A minibinder for a GreA/GreB N-terminal domain-containing protein

The target is a transcription elongation factor GreA/GreB N-terminal domain-containing protein from Phycisphaerae, or possibly one domain of it: MQSVTVILEHRDHTDLIKLLETRIRSERARAAAYKRLDDHSNAYFSKMEHERLVELKEAMVSGLQHLDDGNA

The starting design is a minibinder of 92 residues: SDADDPNGAALIVPFESEEDYREKIRSASRLLEILKKSPISPENRAHVDLLSRVLSRIEQSADPRPPDSPRSPSDFLDEIIAILEEILAEAQ

Computed backbone of the complex, before any changes:
């Protein structure tokens, strides 16, 4: 496993987090809607996407916190 | 260190192999090319433009780091691709 570290302008980083937040809300709403329709396959898919997006957002926020805090 | 640079924020983009990275970058680039020609909402246009800038910065970064954390998900590029695919589906 490898990685690339990319420096984004603060505006782009903020906008990317906002985009993820919008998609997190959308996937949560989809999961709830599919569950009400008894569409368990699509409800599960949307739930997994919601969880994946939350983890991604947390990783981005944690990376920013690492830079600000100077945590080793 | 990046903590001393007030002009930017670090984004760590993990990938499993060079081949995996290239396939995902190619997929995202193809979707961006299609969406540039597609009639999409102004909001989605802004998202496509943002992701195009992010992808360009990723491709310009030619200094891979050894892995230093096993917790990082290796799916950032997958999520970019998923976002672009959803925007395309909305355009159809």
């Amino acid at each position: 496993m490898q990685s690339v570290t990319v420096i984004l302008e603060h505006r782009d980083h903020t906008d990317l987090i906002k985009l993820l937040e919008t998609r997190i809300r959308s996937e949560r709403a989809r999961a709830a809607a599919y569950k009400r329709l008894d569409d368990h396959s699509n409800a599960y898919f949307s739930k997994m996407e919601h969880e994946r997006l939350v983890e991604l957002k947390e990783a981005m926020v944690s990376g920013l916190q690492h830079l600000d805090d100077g945590n080793a | 260190s990046d903590a001393d640079d007030p002009n930017g924020a670090a984004l760590i983009v993990p990938f499993e192999s060079e081949e995996d990275y290239r396939e995902k970058i190619r997929s995202a680039s193809r979707l961006l090319e299609i969406l540039k020609k597609s009639p999409i909402s102004p909001e989605n246009r802004a998202h496509v433009d943002l992701l195009s800038r992010v992808l360009s910065r990723i491709e310009q970064s030619a200094d891979p780091r050894p892995p230093d954390s096993p917790r990082s998900p290796s799916d950032f590029l997958d999520e970019i691709i998923a976002i672009l695919e959803e925007i395309l589906a909305e355009a159809q």

The site combines an exposed strand, target Q2 to L8, with a neighboring helical surface. Binder A9, L11, V13 and F15 pair with the strand through backbone hydrogen bonds. The binder's second and third helices cover the target's nonpolar V6, L8, L16, L19 and L56, with salt bridges to target D12, R23, R30 and R52 around them.

All structures and outcomes here are computed predictions, untested by experiment. Each candidate is made from the current lead, initially the starting design, and compared with it. Edits always refer to the binder.

The A3D/A10L/P67S/E86K edits are predicted to spare affinity for the target. In the binder's strand, L10 reaches target T5 as well as L67, and loop residue S67 gains a backbone hydrogen bond to target M1. However, binder D3 leaves target L67, and K86 replaces salt bridges to target R23 and R30 with a like charge near R23. Gains and losses may cancel, and the edits are not kept.

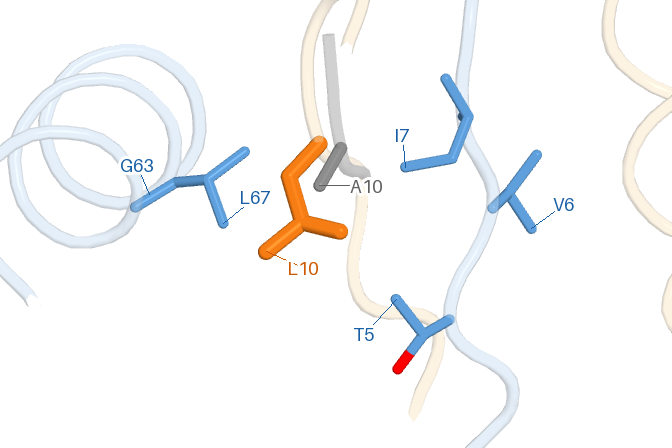
A10L, with the old side chain in gray, the new one in orange, and target T5, V6, I7, G63 and L67 in blue. Each close-up shows one of several predicted models, with close polar atoms joined by dashes; the text follows the consensus of the predictions, so the two can differ.

For the L11A/S61I/P73L/D75E candidate, predicted binding deteriorates. Binder L11 rests against target L8 and M60, whereas alanine holds no lasting contact. The pose shifts, backbone bonds to target V4, V6 and L8 disappear, and binder E75 lacks the salt bridge to target R52. The leucine may help seat the strand, though its effect is not isolated.

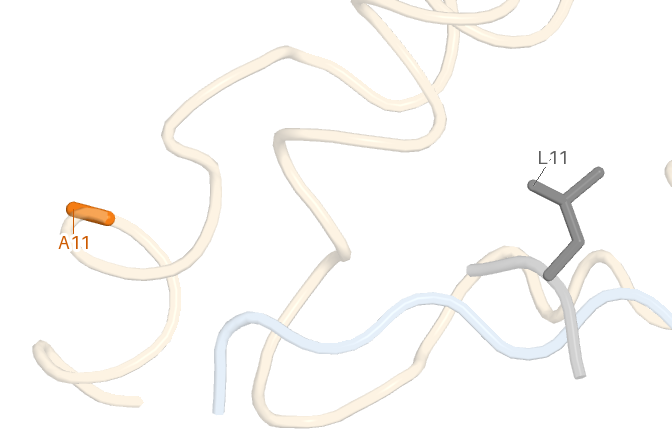
L11A, with the old binder laid onto the new pose.

Following L50W/E86L, the binder is expected to bind far less tightly. No reliable placement on the target emerges, so the new contacts are unknown. In the current lead, L50 of the second helix fits among target D12, D15 and L16, where tryptophan may be too bulky.

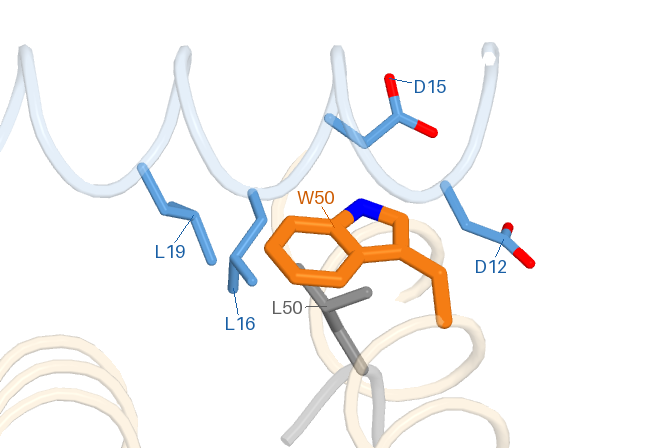
L50W with target D12, D15, L16 and L19.

The I58V/S74D edits leave predicted affinity about the same. Valine, one carbon smaller, still reaches target V6 from the second helix, and loop position 74 makes no lasting contact in either form. Both changes appear tolerated, and the starting design remains the current lead.

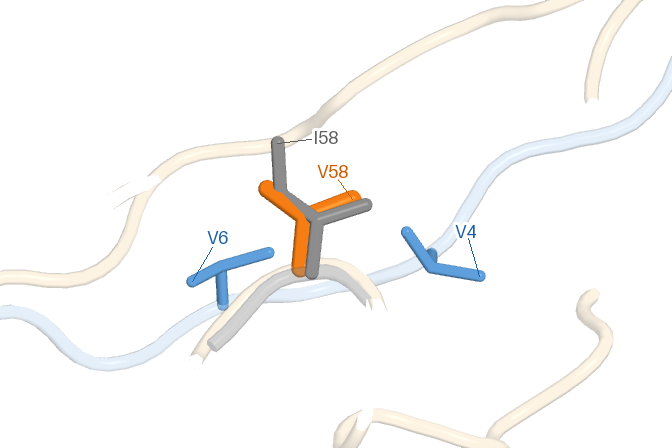
I58V with target V4 and V6.

For the D2E/P6H candidate, modelled binding persists essentially unchanged. Both edits lie in the binder's N-terminal loop, which gives up a glancing contact with target I7 and a backbone hydrogen bond to target H10. These contacts seem to contribute little, and neither edit is retained.

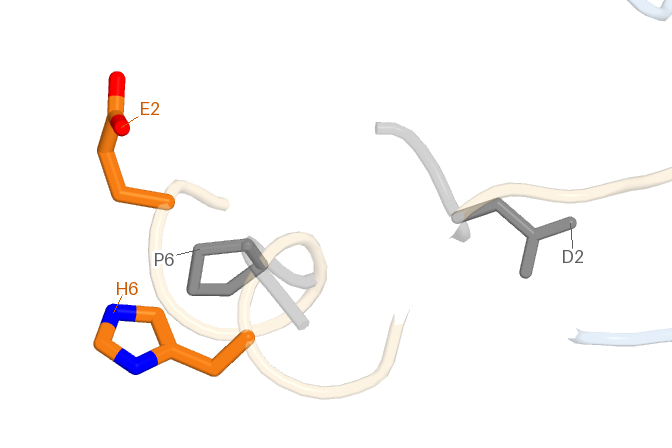
D2E/P6H, with the old binder laid onto the new pose.

Following A9V/R65K/S74K/E86L, the binder is predicted to bind more tightly. Its V9 keeps the strand bond to target L8 and extends its side-chain contact from target H13 to H10 and L64. In the third helix, L86 lies against target R23, giving up salt bridges but also a like-charge approach to target E27. Binder K65 loses a hydrogen bond to target T5, and binder K74 stays free. Added burial and reduced repulsion are plausible causes, though no edit can be credited alone. This candidate becomes the current lead.

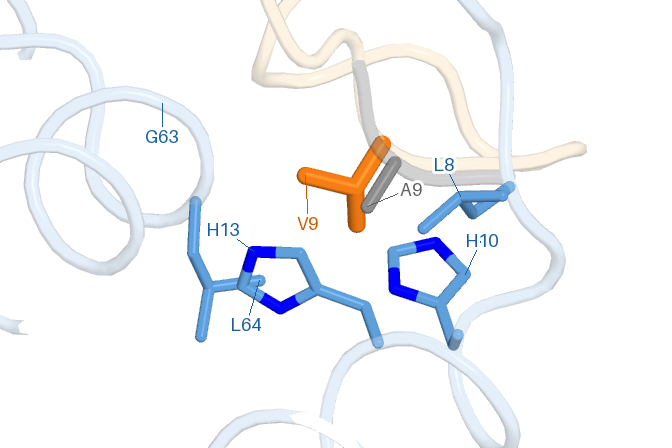
A9V with target L8, H10, H13, G63 and L64.

The N7I/E79D edits compromise predicted affinity. From the third helix, E79 lies across target L20, L53 and L56 and forms salt bridges with R23 and R52. Aspartate retains only target L56 and R52. It seems too short for the site, and a new contact between the binder's loop isoleucine and target I7 does not make up the difference.

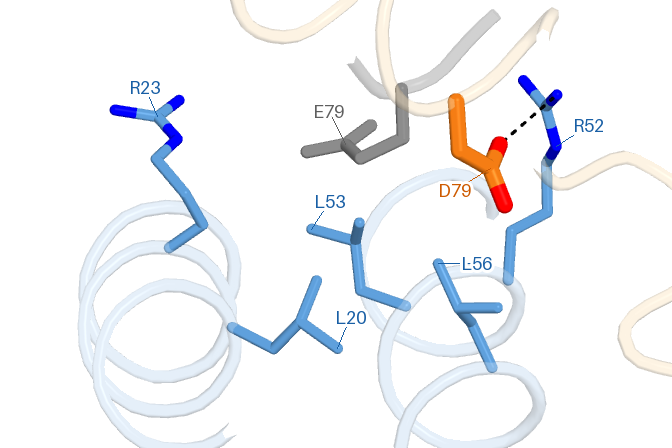
E79D with target L20, R23, R52, L53 and L56.

For the A3I/E16I/H47V/V54Y candidate, computed binding deteriorates sharply. The loop edits change little at the interface, and binder V47 still meets target L19. Tyrosine at 54 adds target V6 to its neighbors L8 and L16, but binder F76 loses target L16 and binder D75 loses target R52. The large ring may wedge the helices away from the site.

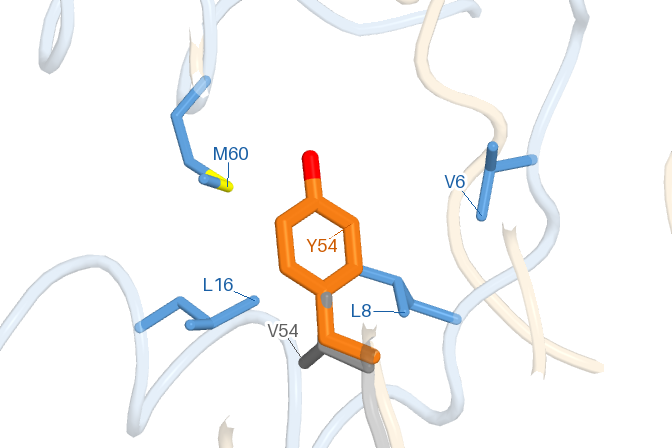
V54Y with target V6, L8, L16 and M60.

Following K65R/L86P, the binder is expected to bind less tightly. Arginine at 65 keeps the same backbone bond to target S3, while P86 loses the contact with target R23. Proline lacks the amide hydrogen that a helix relies on, making it the likelier cause.

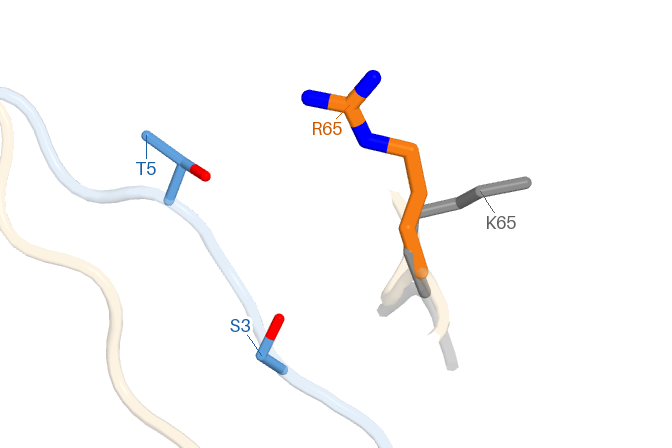
K65R with target S3 and T5.

The D4N/G8A/H47R/S61A edits are predicted to spare affinity. Binder N4 stays off the target, A8 only skims it, and R47 preserves the contact with target L19. Binder A61 remains against target V4 but loses a hydrogen bond to the T5 backbone, perhaps offset by a new backbone bond between binder N7 and target H10. The current lead stands.

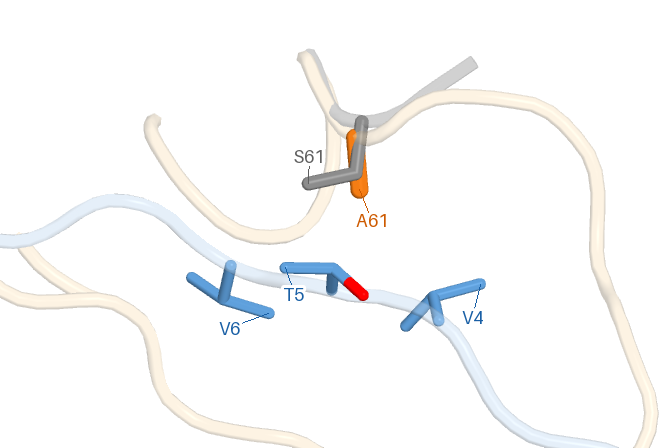
S61A with target V4, T5 and V6.

For the D4E/L50V/L51F/V54M candidate, predicted binding falls steeply. Binder E4 is off the interface, while the other edits reshape the face of the second helix. Position 50 loses target D12 and position 54 loses target L16, which binder F51 now touches. Binder R57 also lets go of target I7 and L8. These helix residues all remain nonpolar, which suggests that shape matters here as well as hydrophobicity.

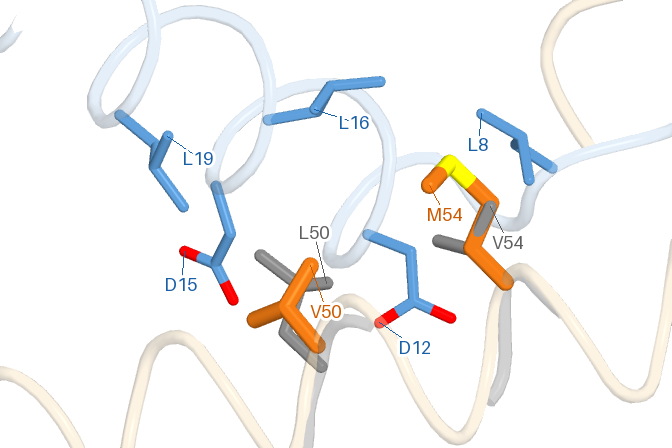
L50V/V54M with target L8, D12, D15, L16 and L19.

Following V9A/P64F/P73D/L86K, the binder is modelled to bind less tightly. Its A9 no longer reaches target H10 or L64, its D73 leaves target A59, and its F64 remains peripheral. Binder K86 brings a positive charge near target R23 and R30. Lost nonpolar contact and repulsion could both contribute.

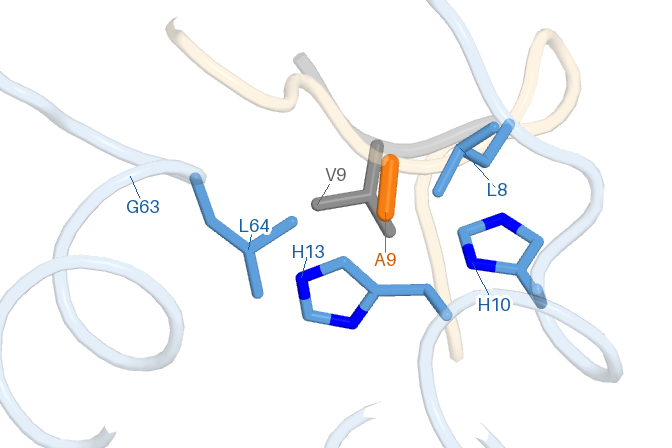
V9A with target L8, H10, H13, G63 and L64.

The I12P/P67N edits boost predicted affinity. Binder I12 only grazes the target strand, whereas P12 settles against target L64. Proline probably fits because the strand's hydrogen bonds come from the flanking positions, 11 and 13. In the binder's loop, N67 keeps the contact with target Q2, adds S3 and forms a backbone hydrogen bond with M1. Either edit or both may be responsible, and this candidate becomes the current lead.

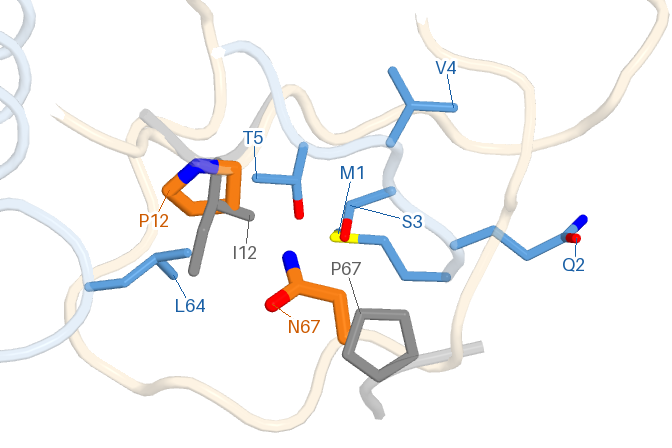
I12P/P67N with target M1, Q2, S3, V4, T5 and L64.

For the E18S/L51K/V54F/R57E candidate, computed binding deteriorates severely, and the complex has no dependable arrangement. In the current lead, E18 is marginal, but L51 covers target L19, V54 meets target L8, and R57 donates a hydrogen bond to the backbone of target I7. A buried charge at 51, crowding at 54 and loss of the donor at 57 are all possible causes.

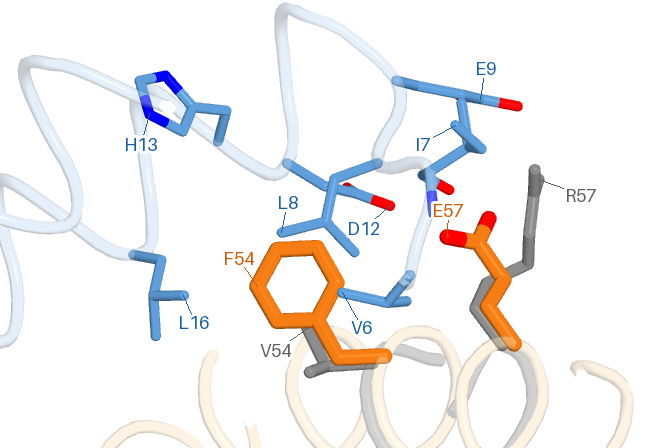
V54F/R57E laid onto the earlier design's pose, with target V6, I7, L8, E9, D12, H13 and L16.

Following G8A/S61A, the binder is expected to bind about as tightly as the current lead. Its A8 merely brushes the target, and its A61 again keeps target V4 while losing the bond to T5. The serine hydroxyl appears dispensable, but the edits are not carried forward.

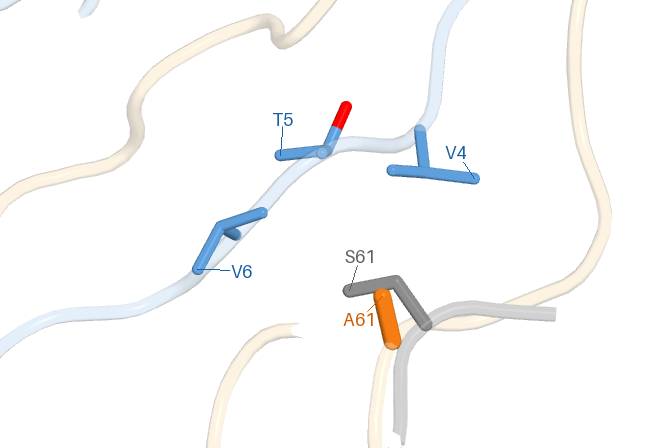
S61A beside target V4, T5 and V6.

The D5Q/L11A/F15Y/L50M edits are predicted to compromise affinity. Binder A11 keeps its backbone bond to target V6 but cannot reach M60. Binder Q5 is peripheral, Y15 preserves the phenylalanine's contacts, and M50 adds target L16 while its neighbor L51 loses target L19. This second setback involving L11A suggests that the leucine side chain matters, although other edits again accompany it.

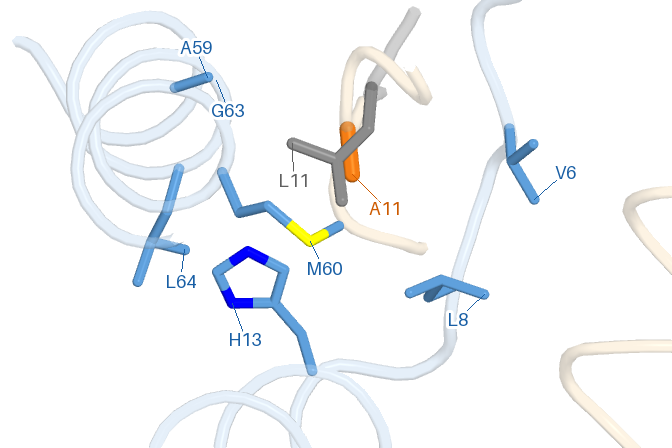
L11A with target V6, L8, H13, A59, M60, G63 and L64.

For the D2L/F76L candidate, modelled binding weakens. Binder position 2 stays off the target. In the third helix, F76 spans target L16 and M60, whereas leucine reaches only M60. The aromatic ring probably supplies the size needed to bridge these two target helices.

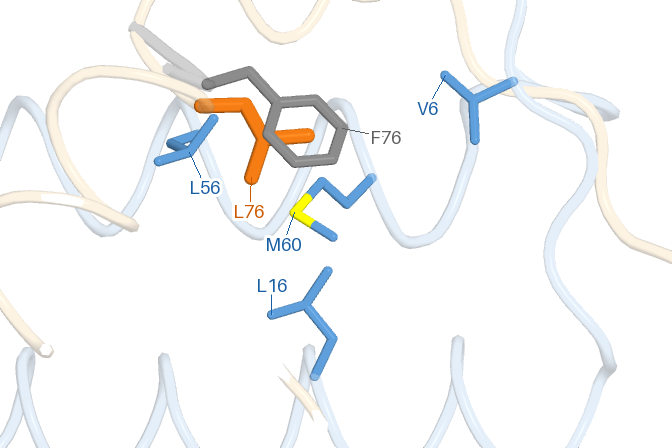
F76L with target V6, L16, L56 and M60.

Following P14W/R71G/F76A/E79K, the binder is predicted to bind far less tightly. Its A76 loses both target L16 and M60, and its K79 exchanges salt bridges for a like charge beside target R52. Binder G71 also drops a hydrogen bond to target S62. Together these losses seem to outweigh the contact that binder W14 adds with target S3.

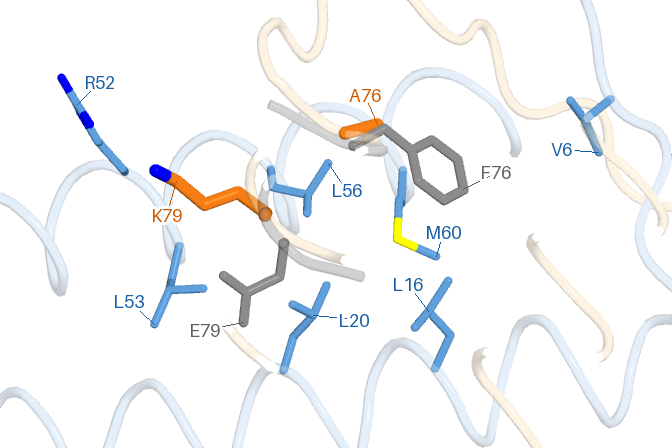
F76A/E79K with target V6, L16, L20, R52, L53, L56 and M60.

The E18N/P66R/R71Y/D75E edits greatly reduce predicted affinity. In the binder's long loop, Y71 trades the hydrogen bond to target S62 for contact with L56 and A59, and E75 loses the salt bridge to target R52. Binder positions 18 and 66 have little contact before or after. Binder V13 also loses its backbone pairing with target V4, so a rearranged loop may disturb the strand.

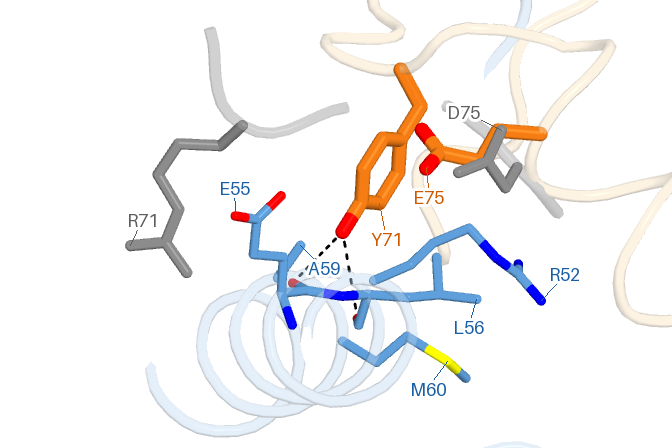
R71Y/D75E, with the old binder laid onto the new pose and target R52, E55, L56, A59 and M60.

The best design overall carries A9V/I12P/R65K/P67N/S74K/E86L. Its interface is modelled with confidence, and it is predicted to bind far better than the starting design: SDADDPNGVALPVPFESEEDYREKIRSASRLLEILKKSPISPENRAHVDLLSRVLSRIEQSADPKPNDSPRSPKDFLDEIIAILELILAEAQ

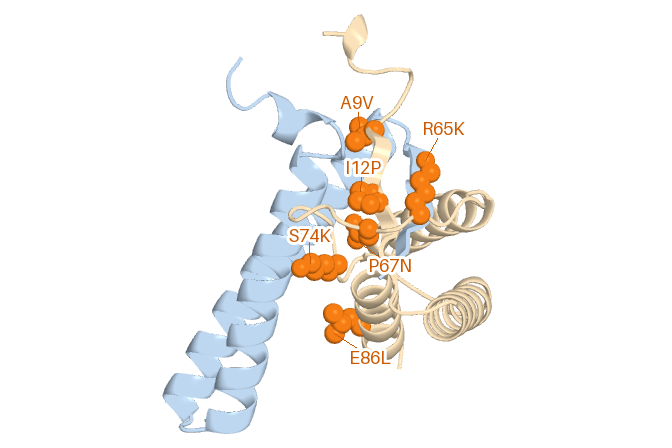
The final complex, with the target in pale blue, the binder in pale orange and side chains that differ from the start as orange spheres.

The predictions favor a binder that pairs along the target strand from Q2 to L8 and backs that pairing with nonpolar side chains: valine at 9 against target H10 and H13, leucine at 11 against target M60, and valine at 13 and an aromatic ring at 15 near target V4. Proline at 12 beside target L64 and asparagine at 67 beside target M1 are favored as a pair. Because edits come in groups, each single-position preference is an inference.

On the second helix, the predictions favor leucines at 50 and 51, a compact valine at 54 over target L8, and arginine at 57 for the backbone of target I7. In and just before the third helix, they favor aspartate at 75 for target R52, phenylalanine at 76 between target L16 and M60, glutamate at 79 to reach both target R23 and R52, and leucine at 86 against target R23. The changes to avoid in the binder are added bulk at 50 or 54, smaller side chains at 11 or 76, a different length of acid at 75 or 79, proline at 86, and positive charge facing the target's arginines.